Designing an antibody Fv against a Burkholderia AlpA family protein

The surface covered by this antibody ran from a helix, through a loop, and onto the neighbouring strands of an AlpA family phage regulatory protein from Burkholderia. It mixed acidic and basic side chains with nonpolar ones. All structures and binding outcomes described here were computed, not measured.

Target sequence: MKPIYLDIESVSAAISLSPAVIHKLVRQEEFPKPRALSGRRVGWLTREIEEWAEARTPSEFLPPPNCGTGRRKANAHVPD

Starting antibody: VH: QVQLVQSGAEVKKPGASVKVSCKAFGYISDKGSVHWVRQAPGQGLEWVGWIHPYKGETRYAQKFQGRVTMTRDTSISTAYMELSRLRSDDTAVYYCARVNSPFSSRFGSWGQGTMVTVSS VL: DIQMTQSPSSVSASVGDRVTIACQASQYIIFYLNWYQQRPGKAPQLLIYAADNLHSGVPSRFSGSGSGTDFTLTINSLQPEDFATYYCQQSFDELFTFGGGTKLEIK

This is the structural model for those sequences.
């Protein structure tokens, strides 16, 4: 049986984001709200973390179209 | 930039029902929710409940449980709140407000309000 | 239900003053607290979300602080348009309780 609730370190490990990034996402309202467990202790429902993870869109950045040149070297900044 | 436009003022007798509409214009996320908040004359804000406009899920404040029903029509981007068995202390301005993200609870867009007057 | 207590219920101040409004939750809500401004005859408008995040378009003279159960809205250098009623609202649980409001009046 997987854990019903995850603490911040367990969430961090499960989704490969640092606790600092997770706190930023929570404050920006881009991450599930934690639940009160006892006193000031909070945790996230595992189910809600999984639903958040499944709702992530595929990356909007594709690798630059390349033709085998050195585009990835000095000019590999890229984005958009 | 969502604009919310509510239906017009209503005058009702005790025991009747009222149904207020809230139509959204502009970009509308299918991940957000519509909330209803009321304000009696000279009083503070009171949360009534919310509805998910696509899923149809609802949650009501305990005080209104059994008397309020929230519905929607996604084809016209409109949410509704119906309050039944009206009494004089239901006289208030009823606001709709929209939350645009599933993890957000901030009311960034508000309707203009609908005055509901309950008098004999 | 989570009860929200605002203080003071009203305050008189002059243009240019610094005003502080307090909001206390009956239980721990982390930072899930929003602040709204309501001018007479108008719908409320969001000022601050998640305790200290300024909503888009809100002047920087507004600021929020606090966590846990005790929260503060501060208005620096009060302007004539700031005379309104201010509400806090918890958004930690699904019941979204409001504080009783603080009326800010011109002295």

Residues are numbered sequentially along each chain, and the antibody's are marked VH or VL. At the start, CDR-H3 lay against the target loop from Glu29 to Lys33. CDR-L1 spanned the target's Val26, Pro34 and Val42, CDR-L2 met its Arg27, and CDR-L3 reached its Lys33 and Ala36. Each round altered the current lead, meaning the best design up to that point.

The thing to know about round 1, VH arginine 106 to alanine, was that it weakened the predicted interaction. This CDR-H3 arginine had rested against target Glu29 and formed a salt bridge with it. Alanine has neither the reach nor the charge, which probably explains why the variant could not be placed reliably on the target. Arginine stayed.

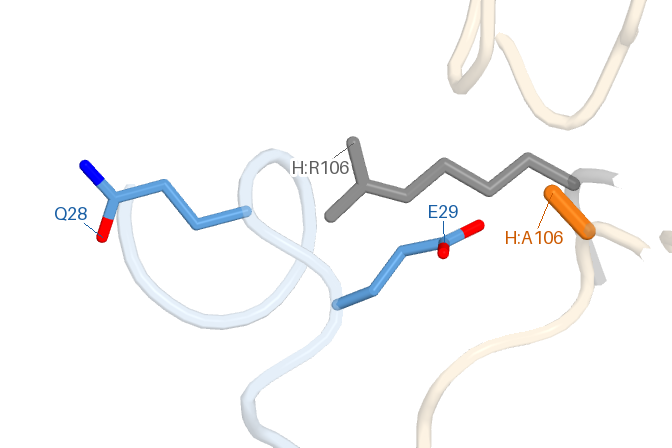
VH arginine 106 to alanine beside target Gln28 and Glu29, with the old side chain gray, the new one orange and the target residues blue. Only one of the repeated predictions is pictured each time, with dashes for its possible hydrogen bonds; the text goes by what most predictions agree on, which may be fewer bonds.

Round 2 changed VL tyrosine 28 to glutamine, VL aspartate 52 to glutamine and VL serine 91 to glutamate, and the variant was predicted to associate far less readily than the current lead. The tyrosine had lain against target Arg40, the aspartate had paired with target Arg27, and the serine had made a backbone hydrogen bond to target Lys33. No dependable complex emerged, and the loss could not be assigned to any one substitution.

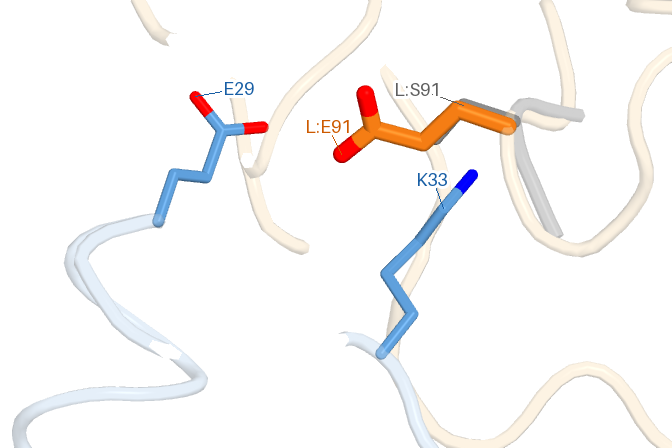
VL serine 91 to glutamate near target Glu29 and Lys33, with the variant laid onto the earlier design's pose.

In silico, round 3's VH phenylalanine 103 to valine, VL tyrosine 28 to glutamate and VL serine 91 to tyrosine lowered affinity sharply. The CDR-H3 phenylalanine had nestled among target Glu29, Glu30, Phe31, Pro32 and Trp52. Valine may have been too short for that site, and tyrosine may have crowded target Lys33, but the variant's placement was too uncertain to check either idea.

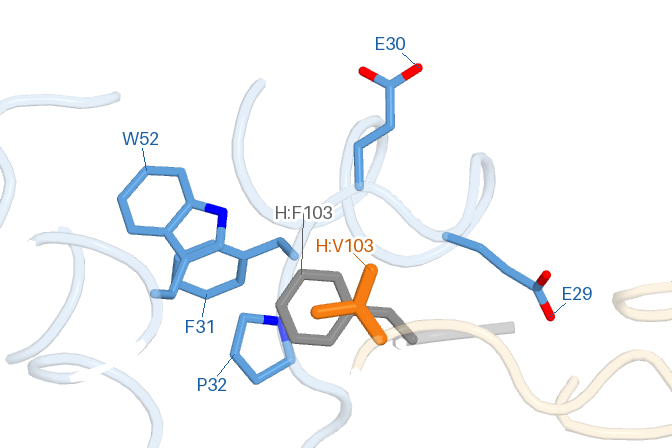
VH phenylalanine 103 to valine among target Glu29, Glu30, Phe31, Pro32 and Trp52.

Round 4 took VH serine 101 to arginine, VL phenylalanine 31 to valine and VL tyrosine 32 to asparagine, and the main finding was a weaker predicted interaction. The serine had only grazed target Glu29, whereas the CDR-L1 rings had covered target Val26, Arg27, Lys33 and Pro34. Smaller side chains plausibly buried less of that surface, although no trustworthy arrangement was found. The starting design remained the current lead.

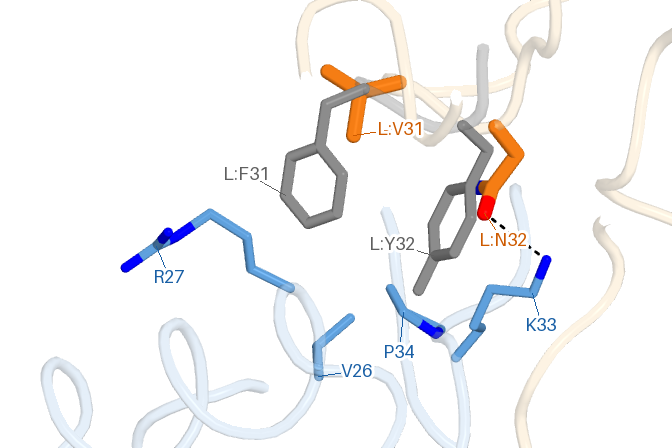
VL tyrosine 32 to asparagine and VL phenylalanine 31 to valine, with target Val26, Arg27, Lys33 and Pro34.

With VL tyrosine 32 to phenylalanine, the round 5 variant was predicted to associate more readily. The ring kept its place against target Lys33 and Pro34 and now also touched Val26, suggesting that this largely nonpolar spot preferred a ring without a hydroxyl. Elsewhere, VL Glu94 gained a salt bridge with target Arg35. This variant became the current lead.

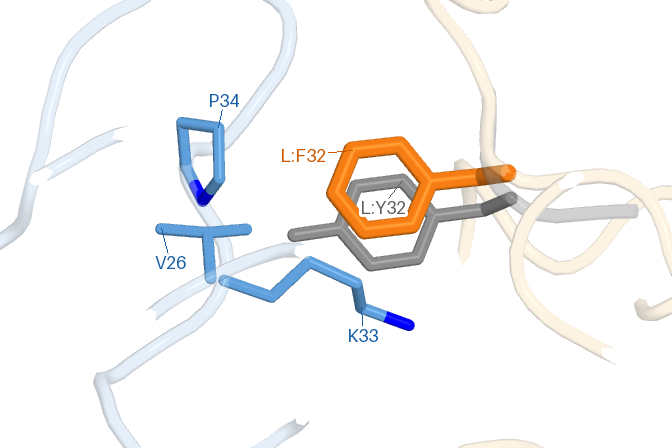
VL tyrosine 32 to phenylalanine beside target Val26, Lys33 and Pro34.

Round 6 combined VH serine 105 to asparagine, VL phenylalanine 31 to aspartate and VL phenylalanine 32 to arginine, and computed affinity fell steeply. The serine had hydrogen-bonded to target Lys33, and both rings had leaned on target Val26. Burying charges against a valine is generally costly, which may have contributed, but the variant had no credible bound structure to inspect.

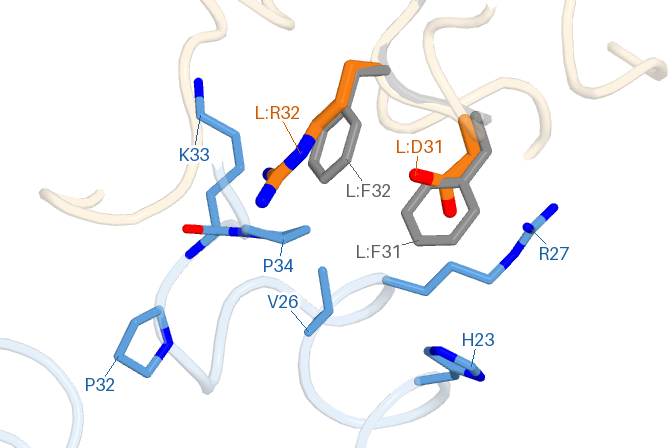
VL phenylalanine 32 to arginine and VL phenylalanine 31 to aspartate, laid onto the earlier design's pose near target Val26, Arg27, Lys33 and Pro34.

The point to note about round 7, VH phenylalanine 103 to leucine, was that it left the predicted interaction about the same. Leucine still lay along target Glu29 to Pro32 but no longer reached Trp52. The links from VH Ser105 to target Lys33 and from VL Glu94 to target Arg35 also disappeared. A sizeable aliphatic group apparently sufficed here, but without a gain the phenylalanine was retained.

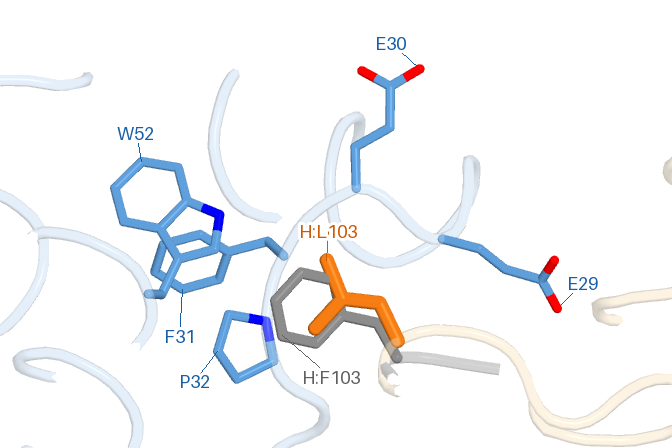
VH phenylalanine 103 to leucine, with target Glu29 through Pro32 and Trp52.

In round 8, VL isoleucine 30 to tyrosine gave a variant expected to associate about as readily as the current lead. Tyrosine preserved the CDR-L1 contact with target Val42 and added a hydrogen bond to the backbone of target Arg40. Such a bond replaces bonds to water, which may be why it brought no clear benefit. The substitution was not kept.

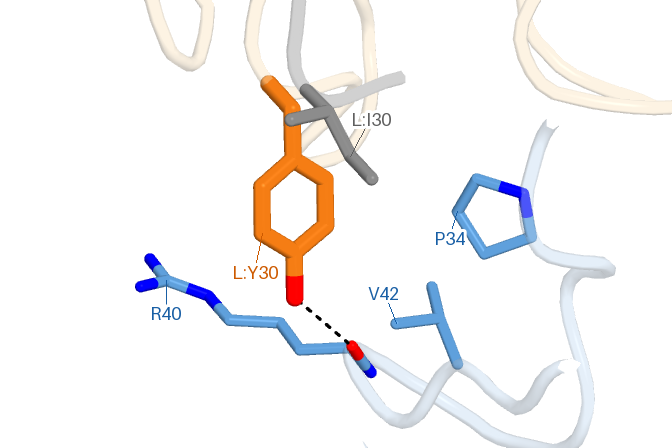
VL isoleucine 30 to tyrosine near target Pro34, Arg40 and Val42.

In silico, VL isoleucine 30 to methionine raised affinity in round 9. Methionine touched target Val42 just as isoleucine had, while the VH Ser105 hydrogen bond to target Lys33 and the VL Glu94 salt bridge to target Arg35 were lost. A flexible, unbranched chain may have fitted more comfortably, but the contacts did not explain the gain. Methionine was carried forward.

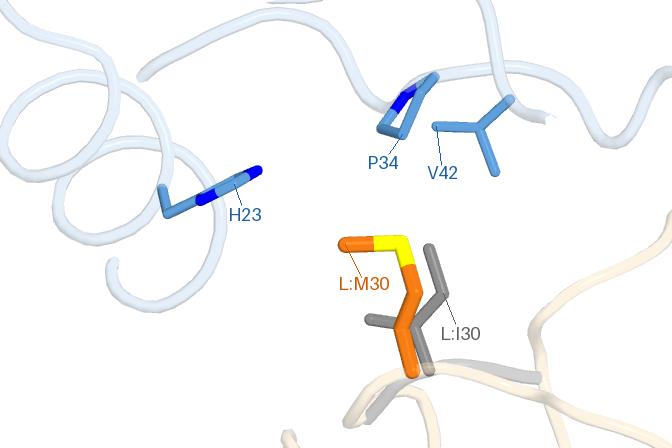
VL isoleucine 30 to methionine near target His23, Pro34 and Val42.

Round 10 changed VH serine 105 to glutamine, VL methionine 30 to serine and VL phenylalanine 32 to glutamine, and the upshot was a much weaker predicted interaction. Polar groups replaced the nonpolar ones that had covered target Val42, Val26 and Pro34, a plausible cause. With no reliable placement, however, a cost from the VH substitution near target Glu29 and Lys33 could not be excluded.

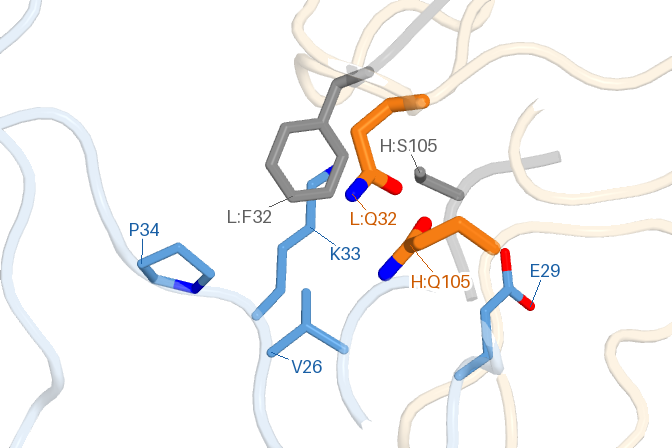
VL phenylalanine 32 to glutamine and VH serine 105 to glutamine, with target Val26, Glu29, Lys33 and Pro34.

The round 11 variant, VL tyrosine 28 to threonine, was predicted to associate less readily than the current lead. Threonine still met target Arg40, though presumably with less surface than a ring can lay along an arginine. A backbone hydrogen bond from VL Ala50 to target Arg27 was also lost, and the tyrosine stayed.

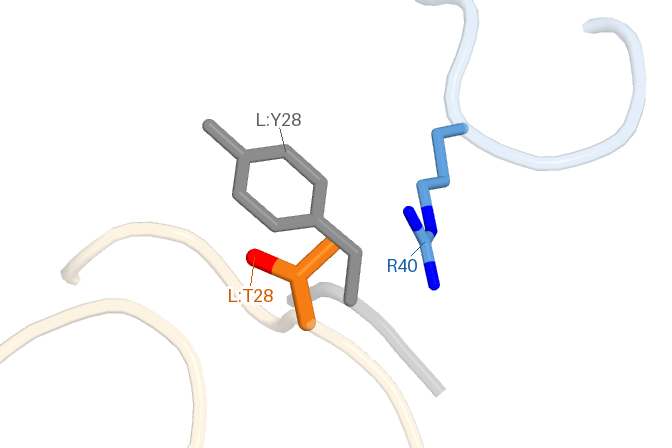
VL tyrosine 28 to threonine beside target Arg40.

Round 12 brought VH serine 105 to isoleucine, VL aspartate 52 to glycine and VL phenylalanine 92 to methionine, which together raised computed affinity. Where serine had merely brushed the target, isoleucine settled against its Arg27, Glu29 and Lys33 and made a backbone hydrogen bond to Glu29. Charged side chains have hydrocarbon stems, which can suit a nonpolar partner. Glycine gave up the salt bridge to target Arg27, while methionine maintained the CDR-L3 contacts with target Ala36 and Val42.

Nearby, VL Tyr28 reached target Val42 and VL Phe31 reached target His23. VL Tyr49 left target Glu29, and VL Ala50 and VL Asn53 lost their hydrogen bonds to target Arg27. No substitution could be credited alone, and all three entered the current lead.

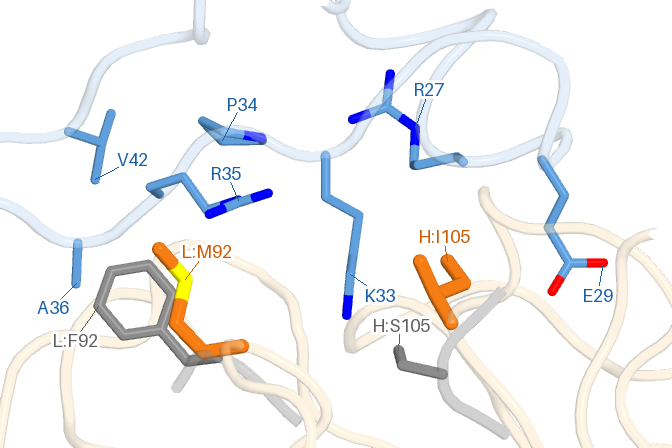
VL phenylalanine 92 to methionine and VH serine 105 to isoleucine, with target Arg27, Glu29, Lys33, Ala36 and Val42.

The thing to know about round 13, VH phenylalanine 103 to tyrosine, was that it greatly weakened the modelled interaction. The antibody shifted on the target, and the ring left the site formed by target Glu29 to Pro32 and Trp52 to lie against Ala55. Since leucine had been tolerated, the likely difficulty was accommodating a polar hydroxyl at the ring's tip.

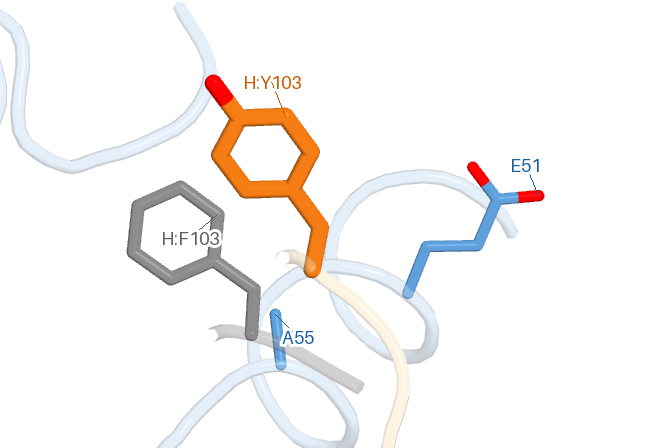
VH phenylalanine 103 to tyrosine near target Glu51 and Ala55, with the old binder laid onto the new pose.

Round 14 joined VH phenylalanine 103 to valine, VL tyrosine 28 to aspartate and VL phenylalanine 32 to tryptophan in a variant predicted to associate far less readily. The original rings had engaged the target around Trp52, Arg40 and Pro34, respectively. Lost packing at the first two sites or crowding at the third could have been responsible, but no convincing complex was obtained.

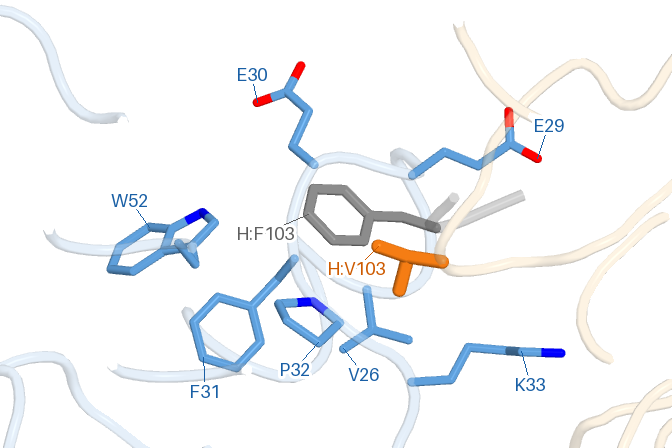
VH phenylalanine 103 to valine near target Glu29 through Lys33 and Trp52, with the variant laid onto the earlier design's pose.

In silico, round 15's VL phenylalanine 32 to valine lowered affinity. Valine lost touch with target Val26 and Pro34 and only skimmed Lys33, so nonpolar character without length seemed insufficient. VH Ile105 also parted from target Arg27. VL Tyr49 regained target Glu29, and VL Ala50 and VL Asn53 again hydrogen-bonded to target Arg27, evidently without making up the difference.

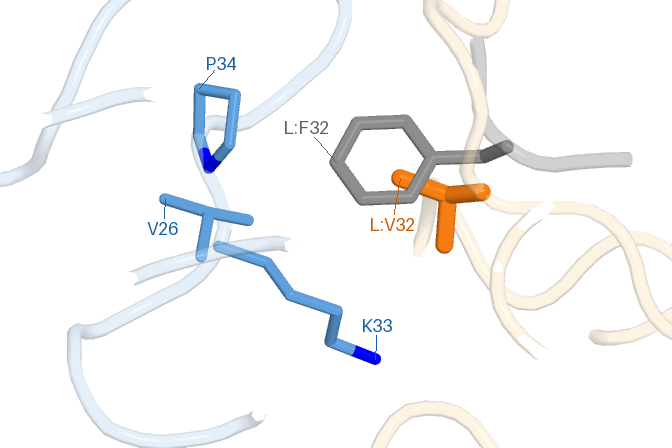
VL phenylalanine 32 to valine beside target Val26, Lys33 and Pro34.

For round 16, VL tyrosine 28 to tryptophan, the essential result was a weaker predicted interaction. Tryptophan still contacted target Arg40 and Val42, but VL Met30 moved from target Pro34 and Val42 to His23, which VL Phe31 no longer touched. The larger ring may have disturbed its neighbours, at a cost that the returning hydrogen bonds from VL Ala50 and VL Asn53 to target Arg27 did not repay.

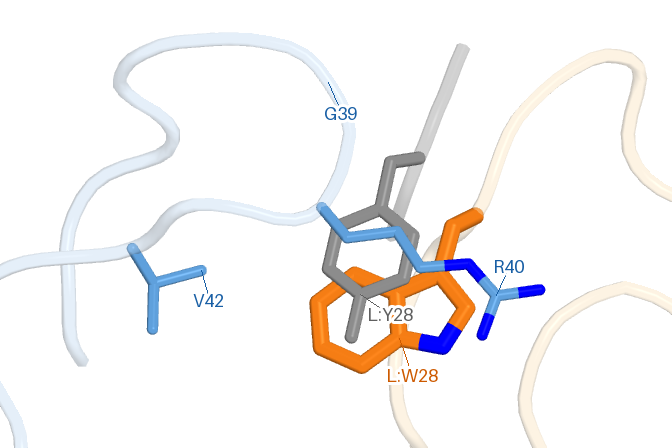
VL tyrosine 28 to tryptophan near target Gly39, Arg40 and Val42.

Round 17 changed VH serine 101 to arginine, VH arginine 106 to tyrosine and VL serine 91 to threonine, and the variant was expected to associate far less readily than the current lead. Tyrosine stayed against target Glu29 without the salt bridge, and threonine kept the backbone bond to target Lys33. New salt bridges joined VH Arg101 to target Glu30 and VL Glu94 to target Arg35, but VH Ile105 lost target Arg27, and VL Met30 lost target Pro34 and Val42. The new charge pairs apparently could not offset those losses, though the substitutions' separate effects remained unknown.

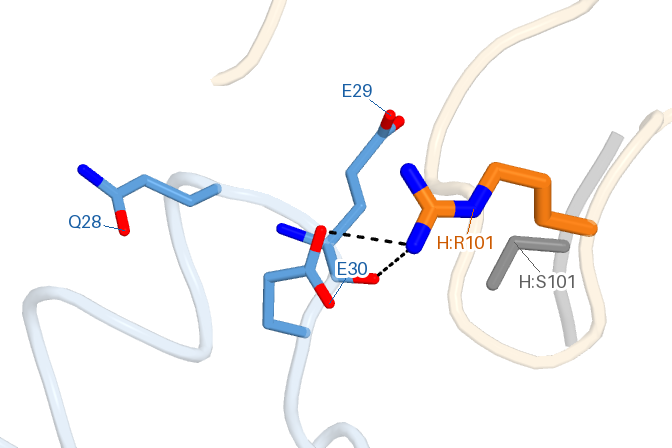
VH serine 101 to arginine near target Gln28, Glu29 and Glu30.

The best design overall came from round 12 and differed from the start by VH Ile105 and VL Met30, Phe32, Gly52 and Met92. It was predicted to bind far better than the starting antibody, with moderate confidence in the modelled interface.

Final antibody: VH: QVQLVQSGAEVKKPGASVKVSCKAFGYISDKGSVHWVRQAPGQGLEWVGWIHPYKGETRYAQKFQGRVTMTRDTSISTAYMELSRLRSDDTAVYYCARVNSPFSIRFGSWGQGTMVTVSS VL: DIQMTQSPSSVSASVGDRVTIACQASQYIMFFLNWYQQRPGKAPQLLIYAAGNLHSGVPSRFSGSGSGTDFTLTINSLQPEDFATYYCQQSMDELFTFGGGTKLEIK

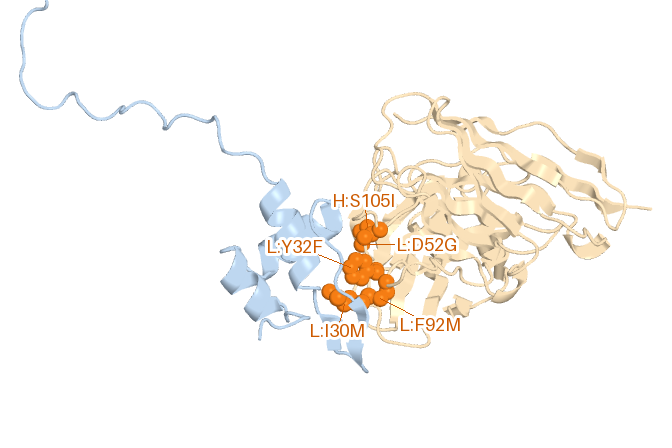
The whole final complex, with the target pale blue, the binder pale orange and the side chains that differ from the start as orange spheres.

Taken together, the predictions favored close nonpolar packing around a retained charge pair. In CDR-H3, that meant phenylalanine at VH 103 against the target loop and Trp52, with leucine a tolerable alternative, and arginine at VH 106 to pair with target Glu29. In CDR-L1, they favored tyrosine at VL 28 along target Arg40, methionine at VL 30 over target Val42, and phenylalanine at VL 32 between target Val26 and Pro34. VL Phe31 on the target helix and VL Ser91 at target Lys33 also carried the interface, but were only ever changed alongside other residues. Likewise, VH Ile105, VL Gly52 and VL Met92 were supported only as a set.

The predictions argued against a ring hydroxyl at VH 103 or VL 32, a short side chain at VL 32, either threonine or tryptophan at VL 28, and removal of the arginine at VH 106. Every combination that put small polar or charged residues in place of the CDR-L1 rings fared poorly. Extra hydrogen bonds and salt bridges were no assurance of better predicted binding, particularly when packing was lost along the way.